# Substitutions in a minibinder against a Colletotrichum Ecp2 domain protein

The starting design was a helical minibinder of 80 residues that could not be placed reliably on its target, an Ecp2 effector protein domain-containing protein from the Colletotrichum acutatum species complex. All structures and binding effects described here were computed, not measured.

Target sequence: MHLSLSIVAALAATSAAFRIPEGATDGTYLAYYDESGNEVHVKDPNPITVAGLASTDTQARAVKRPGLSRARRSPAPSELFERAATVWCGCGNFLNSIDCDRVVQQIKNEINAAGGQSDVGAGLAWYKISGNVVAFLCGRGPGSGRISEASFAAGLSTITSACGYYVAGTIENGNLDIGYMNNDPSVWFCERARWSTKHEC

Starting binder sequence: MKELLEIISKYVTEEELKEFKEKYGIGALYAFVNFQAYDIAIELIKKYGFNPEDFSSKDLEEIMKEIKEKLLELVEEDEQ

Computed backbone of the complex, before any changes:
Amino acid sequence: MHLSLSIVAALAATSAAFRIPEGATDGTYLAYYDESGNEVHVKDPNPITVAGLASTDTQARAVKRPGLSRARRSPAPSELFERAATVWCGCGNFLNSIDCDRVVQQIKNEINAAGGQSDVGAGLAWYKISGNVVAFLCGRGPGSGRISEASFAAGLSTITSACGYYVAGTIENGNLDIGYMNNDPSVWFCERARWSTKHEC
Amino acid sequence: MKELLEIISKYVTEEELKEFKEKYGIGALYAFVNFQAYDIAIELIKKYGFNPEDFSSKDLEEIMKEIKEKLLELVEEDEQ
């Protein structure tokens, strides 16, 4: 009891969510929490290390649970309501169009270089910095989230349809939060636009 | 805290958190807990009639910290 309570208190003092490290340069990053609860950011991570982290949760779904399994339950494609992803708009938070287009293309290129699909493991966050724009793919859980160039583009297109061109936004779709924001180390990524209650602008 | 636990139960159970930790490790659990605490905090703010957009990131961090403590305590309760 005493030791367990001390561990809980220490772990709860960790950051609320991932932040971009102060002074971070352009590049691709992996963020996660280590076993001590420290927020870790690795620039230009080894692809083998990333694949290993992403692949550890593929058998976690043997026991179905309503609350956790509903995020990915997809009936036939014609059932729009159950396929609708939640979009959160950072209305008024505009992105530099050149930086935004560049970072989006760079992520698409990296997905293609990885074989056309990548997994983002539960609790991991991928992000890429290009100038003033950060794009992210965050493993919301409970399982890994699969991403392709097509699904990444579709997610961003949905943000654009709801929020407008070059507006910061986050789309929650199954096990992933995907989005983009201005490069601002003082705020969380992954959840930047989600504290907004706006689903459109 | 009765209202907090009631809202928490809409998002996760103690058993789901323990299974997650067992399968994916404590680090992944921290990130998962952060996502749940965020959603719960927004629901709490709305429940009490406030607009979440009126809260700064720092305000949300304070609210989320208490929620995270409760979620992590659920994982630790049966070690006794």

Each mutant was made from the best design so far and compared with it. Substituted residues always belong to the binder.

## Helix 3 and the following loop

Mutant 1 changed phenylalanine 32 to methionine in helix 3 and glutamate 53 to glutamine in the following loop. Predicted binding went down. An aromatic ring and a negative charge were removed, but neither design had a dependable placement from which to explain the loss.

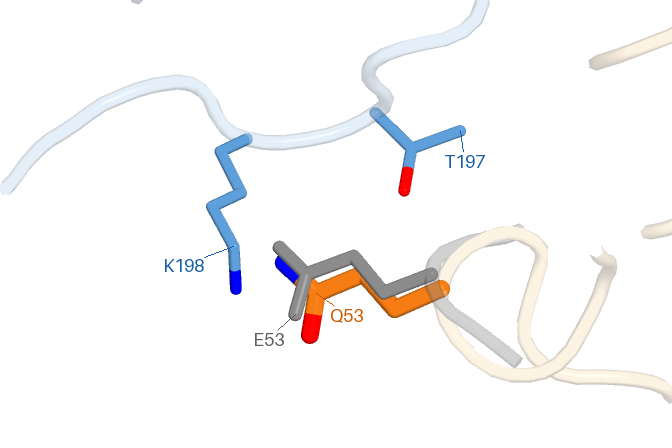
Glutamate 53 (gray) to glutamine (orange) near target Thr197 and Lys198 (blue), with the old binder overlaid on the new pose. These views use one predicted model apiece and draw its polar contacts as dashes; the text goes by what most predictions agree on, which may be fewer bonds.

Mutant 2, alanine 31 to methionine in helix 3, was likely a setback. The side chain became much longer, but the binding mode remained uncertain, so contacts offered no explanation.

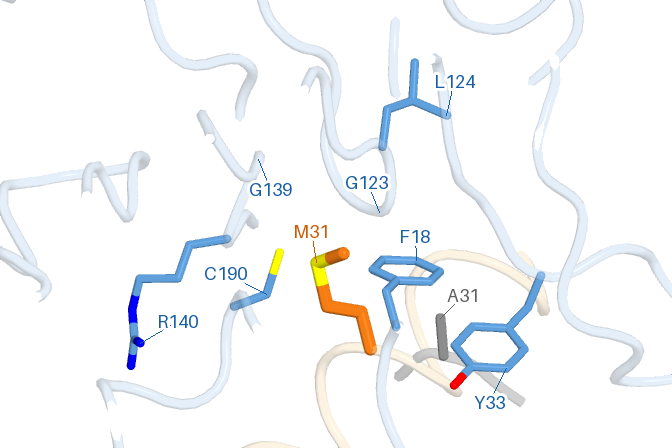
Alanine 31 to methionine, with target Phe18, Tyr33, Gly123 and Leu124.

Mutant 3 changed phenylalanine 35 to glutamine and tyrosine 38 to phenylalanine, both in helix 3. By the model's reckoning, it bound far more strongly than the starting design. A defined pose emerged, in which Gln35 hydrogen-bonded to the backbone of target Gly139 and lay against Arg140. Binder Phe38 nestled among target Trp188, Glu191, Arg194 and Trp195. A ring without a hydroxyl may have suited these tryptophans better, although neither substitution was tested alone. Both were carried forward.

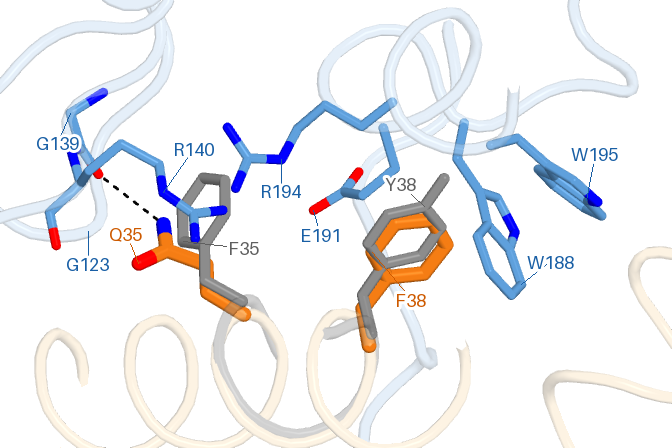
Tyrosine 38 to phenylalanine and phenylalanine 35 to glutamine, with target Gly139, Arg140, Trp188 and Trp195.

## Helix 4 and the target's tryptophan pair

Mutant 4 changed leucine 60 to threonine, glutamate 76 to isoleucine and glutamate 77 to leucine, all in helix 4. It showed a loss in predicted affinity. Thr60 still met target Trp188 and Trp195, while Ile76 reached target Val8 and Leu77 reached target Leu5 and Val8. The binder shifted, bringing its Lys68 to target Ala12 and Ser15, but its Pro52 and Phe55 lost their backbone hydrogen bonds to target Trp195. Those bonds may have mattered more than the added hydrophobic contacts.

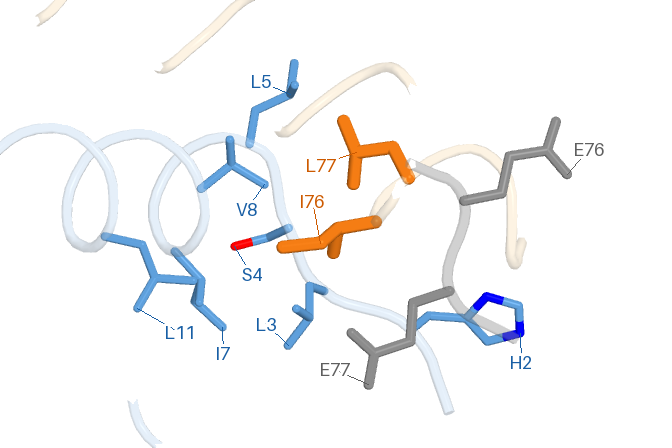
Glutamate 76 to isoleucine and glutamate 77 to leucine, with target Leu5, Ile7, Val8 and Leu11.

For mutant 5, alanine 28 to isoleucine in helix 3 and serine 57 to glutamate in helix 4, the computed call was a sharp drop in binding. Ala28 had grazed target Ala122, and Ser57 had rested on target Trp188 and Trp195. The mutant could not be placed reliably, perhaps because of crowding at position 28 or a charge beside the tryptophans.

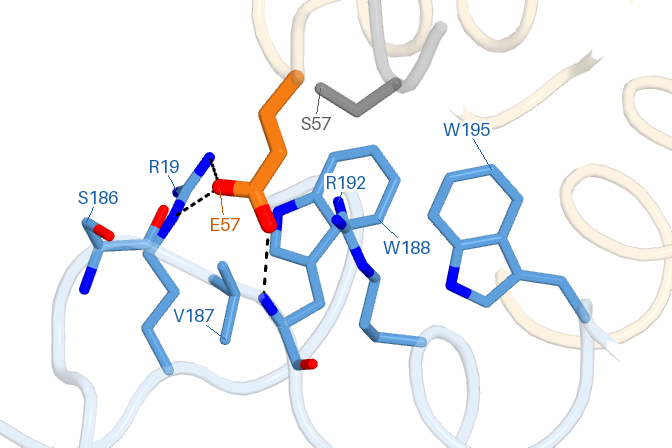
Serine 57 to glutamate, with target Ser186, Trp188 and Trp195.

Mutant 6 combined lysine 23 to methionine in helix 2 with leucine 60 to phenylalanine and glutamate 77 to phenylalanine. It was probably a step backward. Position 23 only skimmed the target before and after, and position 77 stayed free. Phe60 kept leucine's contacts with target Trp188 and Trp195. Its rigid ring may have fitted less well, but the contacts did not establish a cause.

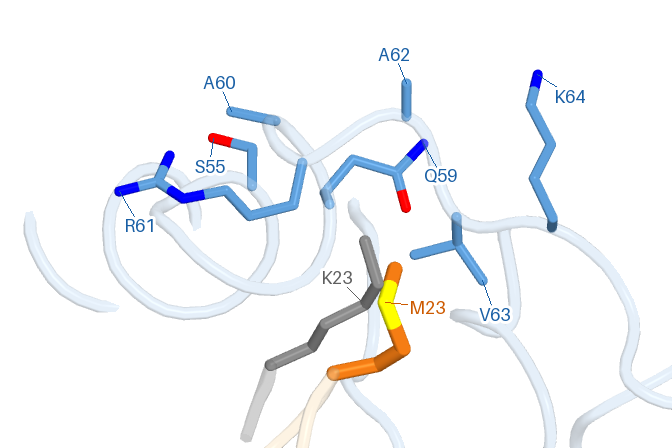
Lysine 23 to methionine, with target Ser55, Gln59, Arg61 and Val63.

Mutant 7, glutamate 77 to methionine, was modelled to bind about as well as the best design so far and was not retained. Neither side chain engaged the target steadily, and a new contact between binder Glu76 and target Ile7 brought no evident benefit.

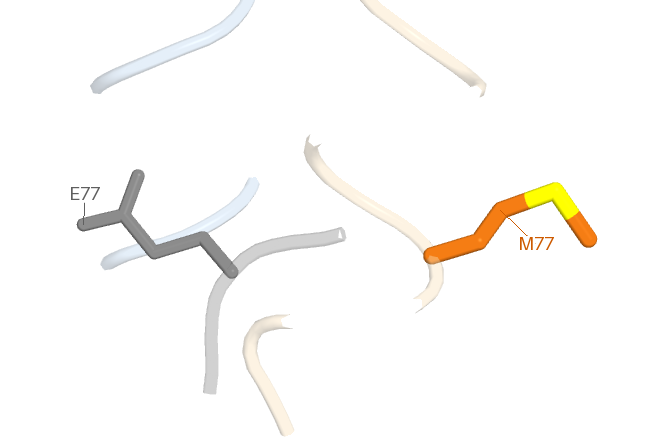
Glutamate 77 to methionine, with the old binder overlaid on the new pose and no target residue close enough to draw.

Mutant 8 changed isoleucine 42 to glutamate, leucine 60 to proline and glutamate 77 to aspartate. A large loss in affinity was predicted. Ile42, in helix 3, had brushed target Trp195, Leu60 had lain against both tryptophans, and Glu77 had lacked a partner. No dependable pose remained. Proline cannot donate a backbone hydrogen bond and may have distorted helix 4, though the new charge at position 42 could also have contributed.

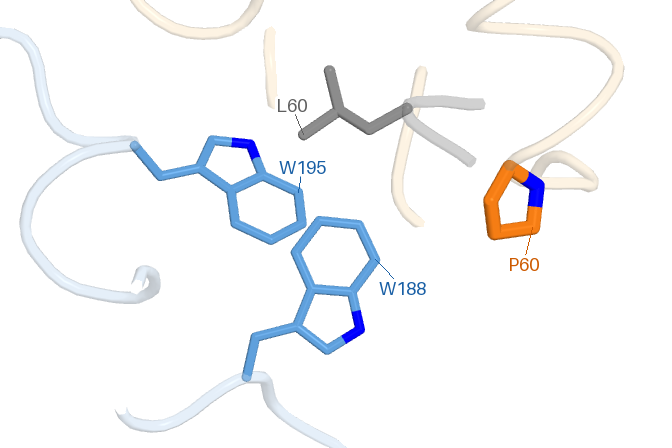
Leucine 60 to proline beside target Trp188 and Trp195, with the mutant overlaid on the earlier pose.

For mutant 9, serine 57 to glutamine, predicted binding went up. Gln57 preserved the packing against target Trp188 and Trp195 and added hydrogen bonds to the target backbone at Ser186 and Trp188. The reach of this longer, neutral amide apparently outweighed two losses: the salt bridge from binder Glu61 to target Arg19, and the hydrogen bond from binder Lys68 to the backbone of target Thr14. Gln57 was carried forward.

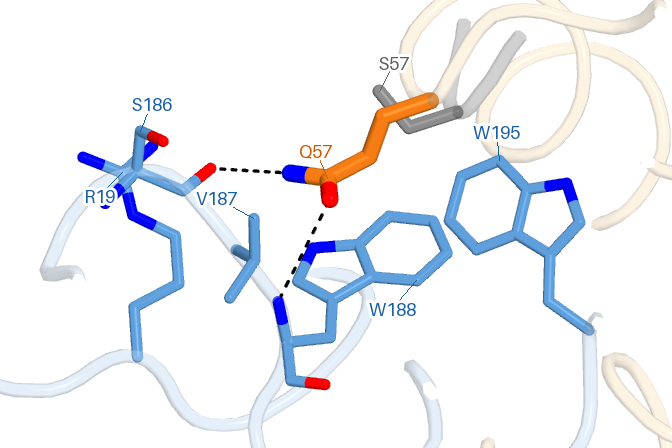
Serine 57 to glutamine, with target Arg19, Ser186, Trp188 and Trp195.

## The contact face of helices 2, 3 and 4

Mutant 10 changed isoleucine 26 to leucine, lysine 46 to leucine and glutamate 79 to aspartate. It was likely a wash and was set aside. In helix 3, Leu26 kept the contacts with target Ile7 and Glu35, and position 46 stayed at the fringe of target Thr197. Near the binder's end, position 79 lost only a glancing contact with target Met1.

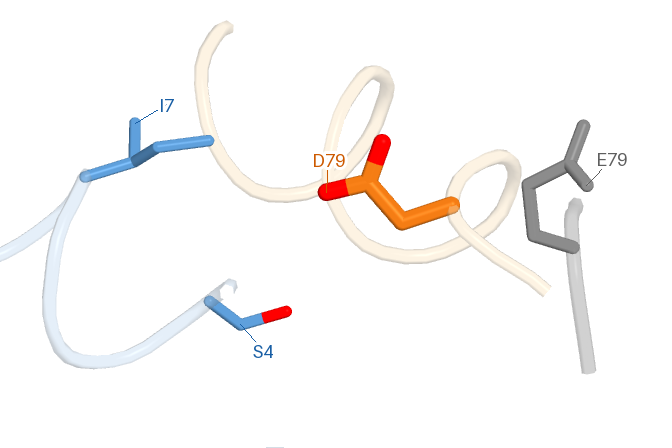
Glutamate 79 to aspartate near target Ser4 and Ile7, with the old binder overlaid on the new pose.

Mutant 11 changed tyrosine 24 to arginine, alanine 28 to leucine and glutamate 53 to arginine. The model rated it a far weaker binder. Tyr24, in helix 2, had covered target Ala122 and Gly143, with Ala28 just reaching target Ala122 and Gly123. Binder Glu53 had hydrogen-bonded to target Thr197 and formed a salt bridge with Lys198. The placement became uncertain, plausibly through charge reversal beside that lysine or added bulk near target Ala122.

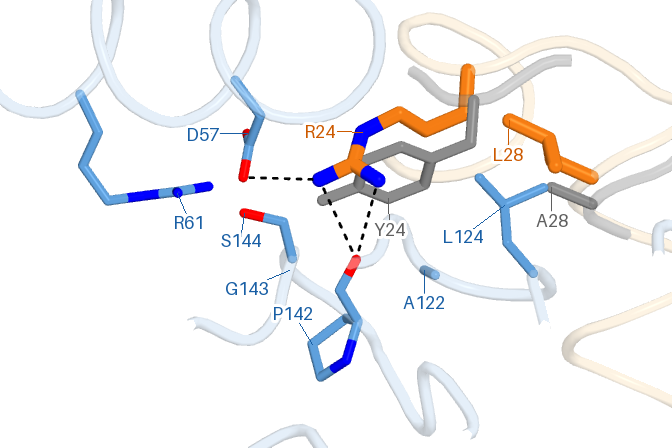
Tyrosine 24 to arginine and alanine 28 to leucine, with target Ala122, Pro142 and Gly143.

After glutamate 61 to methionine in helix 4, mutant 12 showed a large loss in computed affinity. Glu61 had touched target Ala16 and Trp188, whereas Met61 kept only Trp188. The binder moved, separating its Tyr30 from target Ala10 and its Lys68 from target Leu11. A negative charge near target Arg19 may have helped orient the helix, even though the parent design lacked that salt bridge.

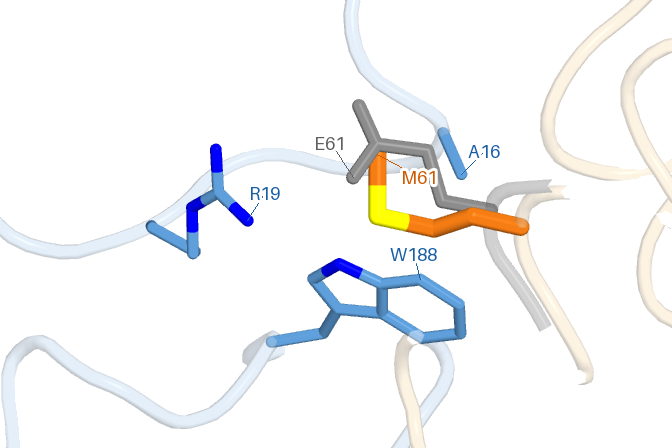
Glutamate 61 to methionine, with target Ala16, Arg19 and Trp188.

Mutant 13 changed tyrosine 24 to threonine, tyrosine 30 to methionine and leucine 72 to methionine. Predicted binding fell steeply. In a shifted pose, Thr24 lost target Ala122 and Gly143, and Met72 in helix 4 lost target Val8 and Leu11. Met30 in helix 3 retained target Tyr33 and Gly37 but gave up Ala10, Leu11 and Glu35, including a hydrogen bond to the Glu35 backbone. Thinner packing across all three helices probably explained the result.

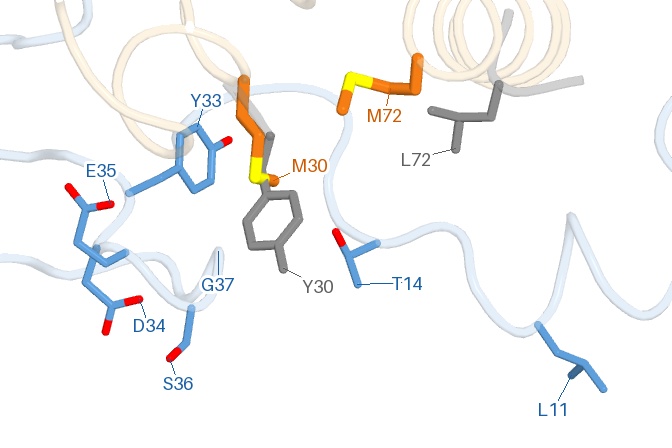
Tyrosine 30 to methionine and leucine 72 to methionine, with target Leu11, Tyr33, Glu35 and Gly37.

Mutant 14, phenylalanine 38 to arginine with leucine 72 to methionine, was likely a major setback. Phe38 had occupied the tryptophan patch and Leu72 had leaned on target Val8 and Leu11, but the mutant had no clear binding mode. A positive charge next to target Arg194 was a plausible cause, although Met72 could not be excluded.

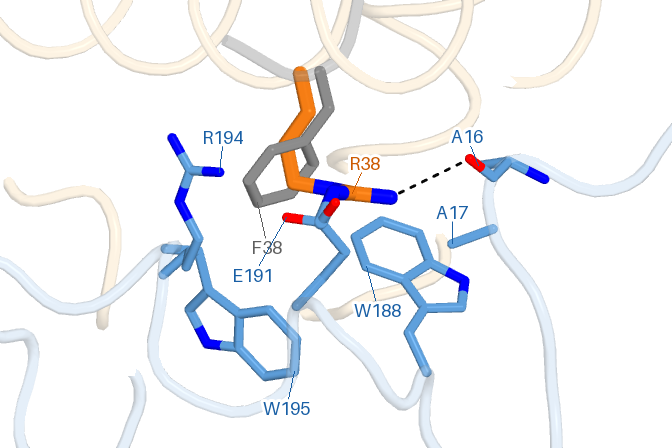
Phenylalanine 38 to arginine, with target Trp188, Glu191, Arg194 and Trp195.

Mutant 15 changed tyrosine 24 to arginine, alanine 28 to leucine and asparagine 34 to aspartate. It was modelled as far weaker than the best design so far, and its placement was unreliable. Asn34, in helix 3, had hydrogen-bonded to target Tyr33 and the backbone of Ser15 and Ala16. Aspartate lacks the amide's donor group, but the other two substitutions, shared with mutant 11, might have sufficed for the loss.

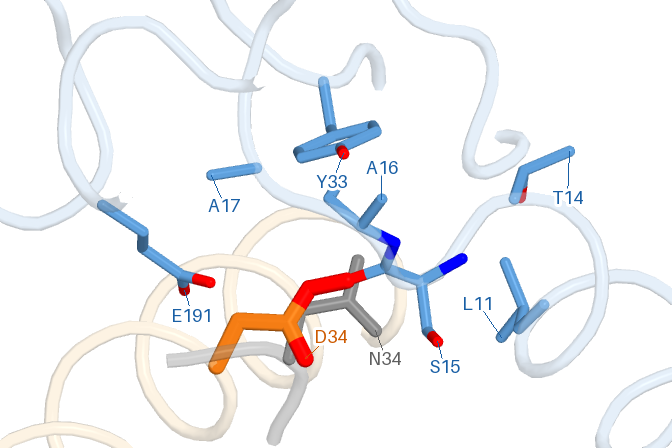
Asparagine 34 to aspartate, with target Ser15, Ala16 and Tyr33.

Mutant 16 changed glutamate 22 to lysine, isoleucine 26 to lysine and glutamine 35 to tyrosine. It showed a gain in predicted affinity. Position 22, in helix 2, remained without a steady partner, while Lys26 lost target Ile7 and only grazed Glu35. Binder Tyr35 gave up the hydrogen bond to target Gly139 but spread over Arg140, Cys190 and Glu191.

As the pose adjusted, binder Ala31 met target Phe18, binder Glu69 met target Ala12, and binder Lys68 hydrogen-bonded to the backbone of target Ser15. Binder Tyr30 and Lys68 left target Ala10 and Leu11, respectively. Broader aromatic packing may have helped, but no substitution was isolated. All three were carried forward.

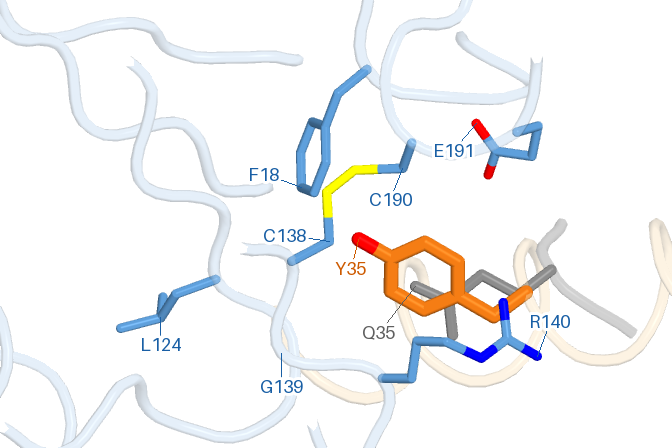
Glutamine 35 to tyrosine, with target Gly139, Arg140, Cys190 and Glu191.

## The margins of helices 3 and 4

For mutant 17, glutamate 43 to lysine in helix 3, computed binding went down. Neither residue made a lasting contact with the target, so the contacts left the cost of this charge reversal unexplained.

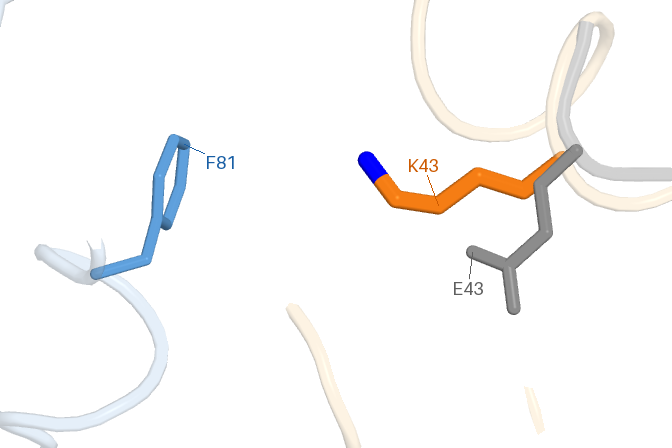
Glutamate 43 to lysine, with target Phe81.

Mutant 18, lysine 68 to isoleucine in helix 4, was likely neutral and was not kept. Packing against target Ser15 replaced the hydrogen bond to its backbone. The binder shifted, and its Asn34 lost its hold on target Ala16 and its hydrogen bond to target Tyr33. The new packing may have offset these losses.

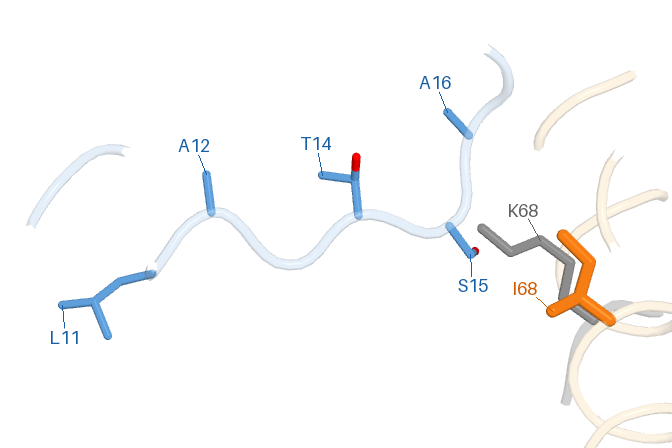
Lysine 68 to isoleucine, with target Leu11, Ala12, Ser15 and Ala16.

## The interface as a whole

Mutant 16 ranked best overall and was predicted to bind far better than the starting design, from which it differed by Lys22, Lys26, Tyr35, Phe38 and Gln57.

Final binder sequence: MKELLEIISKYVTEEELKEFKKKYGKGALYAFVNYQAFDIAIELIKKYGFNPEDFSQKDLEEIMKEIKEKLLELVEEDEQ

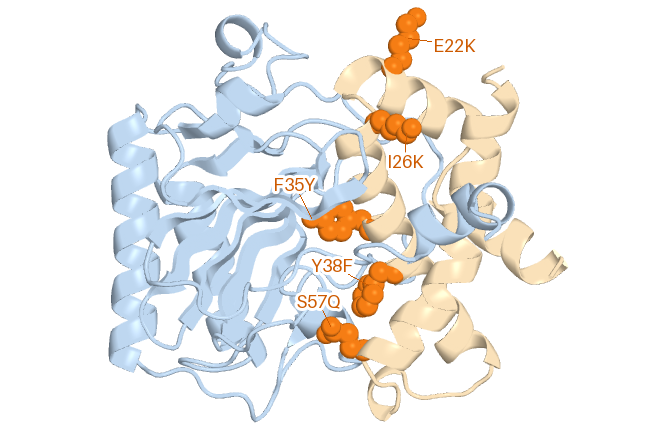
The final complex, with the target in pale blue, the binder in pale orange and side chains that differ from the start as orange spheres.

The predictions favored a binder that covered target Trp188 and Trp195 with a nonpolar ring at position 38, leucine at 60 and a neutral amide at 57 long enough to reach the target backbone. Binder positions 52 and 55 added backbone hydrogen bonds to target Trp195. Tyrosine at 35 lay against target Arg140, while binder Tyr24, Tyr30 and Asn34 supplied further aromatic packing and hydrogen bonds. In the final model, acidic binder residues paired with basic target residues: Asp39 with Arg140 and Arg194, Glu53 with Lys198, and Glu61 with Arg19.

Single substitutions argued against methionine at 31 or 61 and lysine at 43. Combined substitutions argued, less specifically, against bulk at 28, loss of the tyrosines at 24 and 30, charge at 34, 38, 42 or 57, arginine at 53, and replacement of the leucines at 60 and 72. Hydrophobic side chains at position 77 brought no predicted benefit.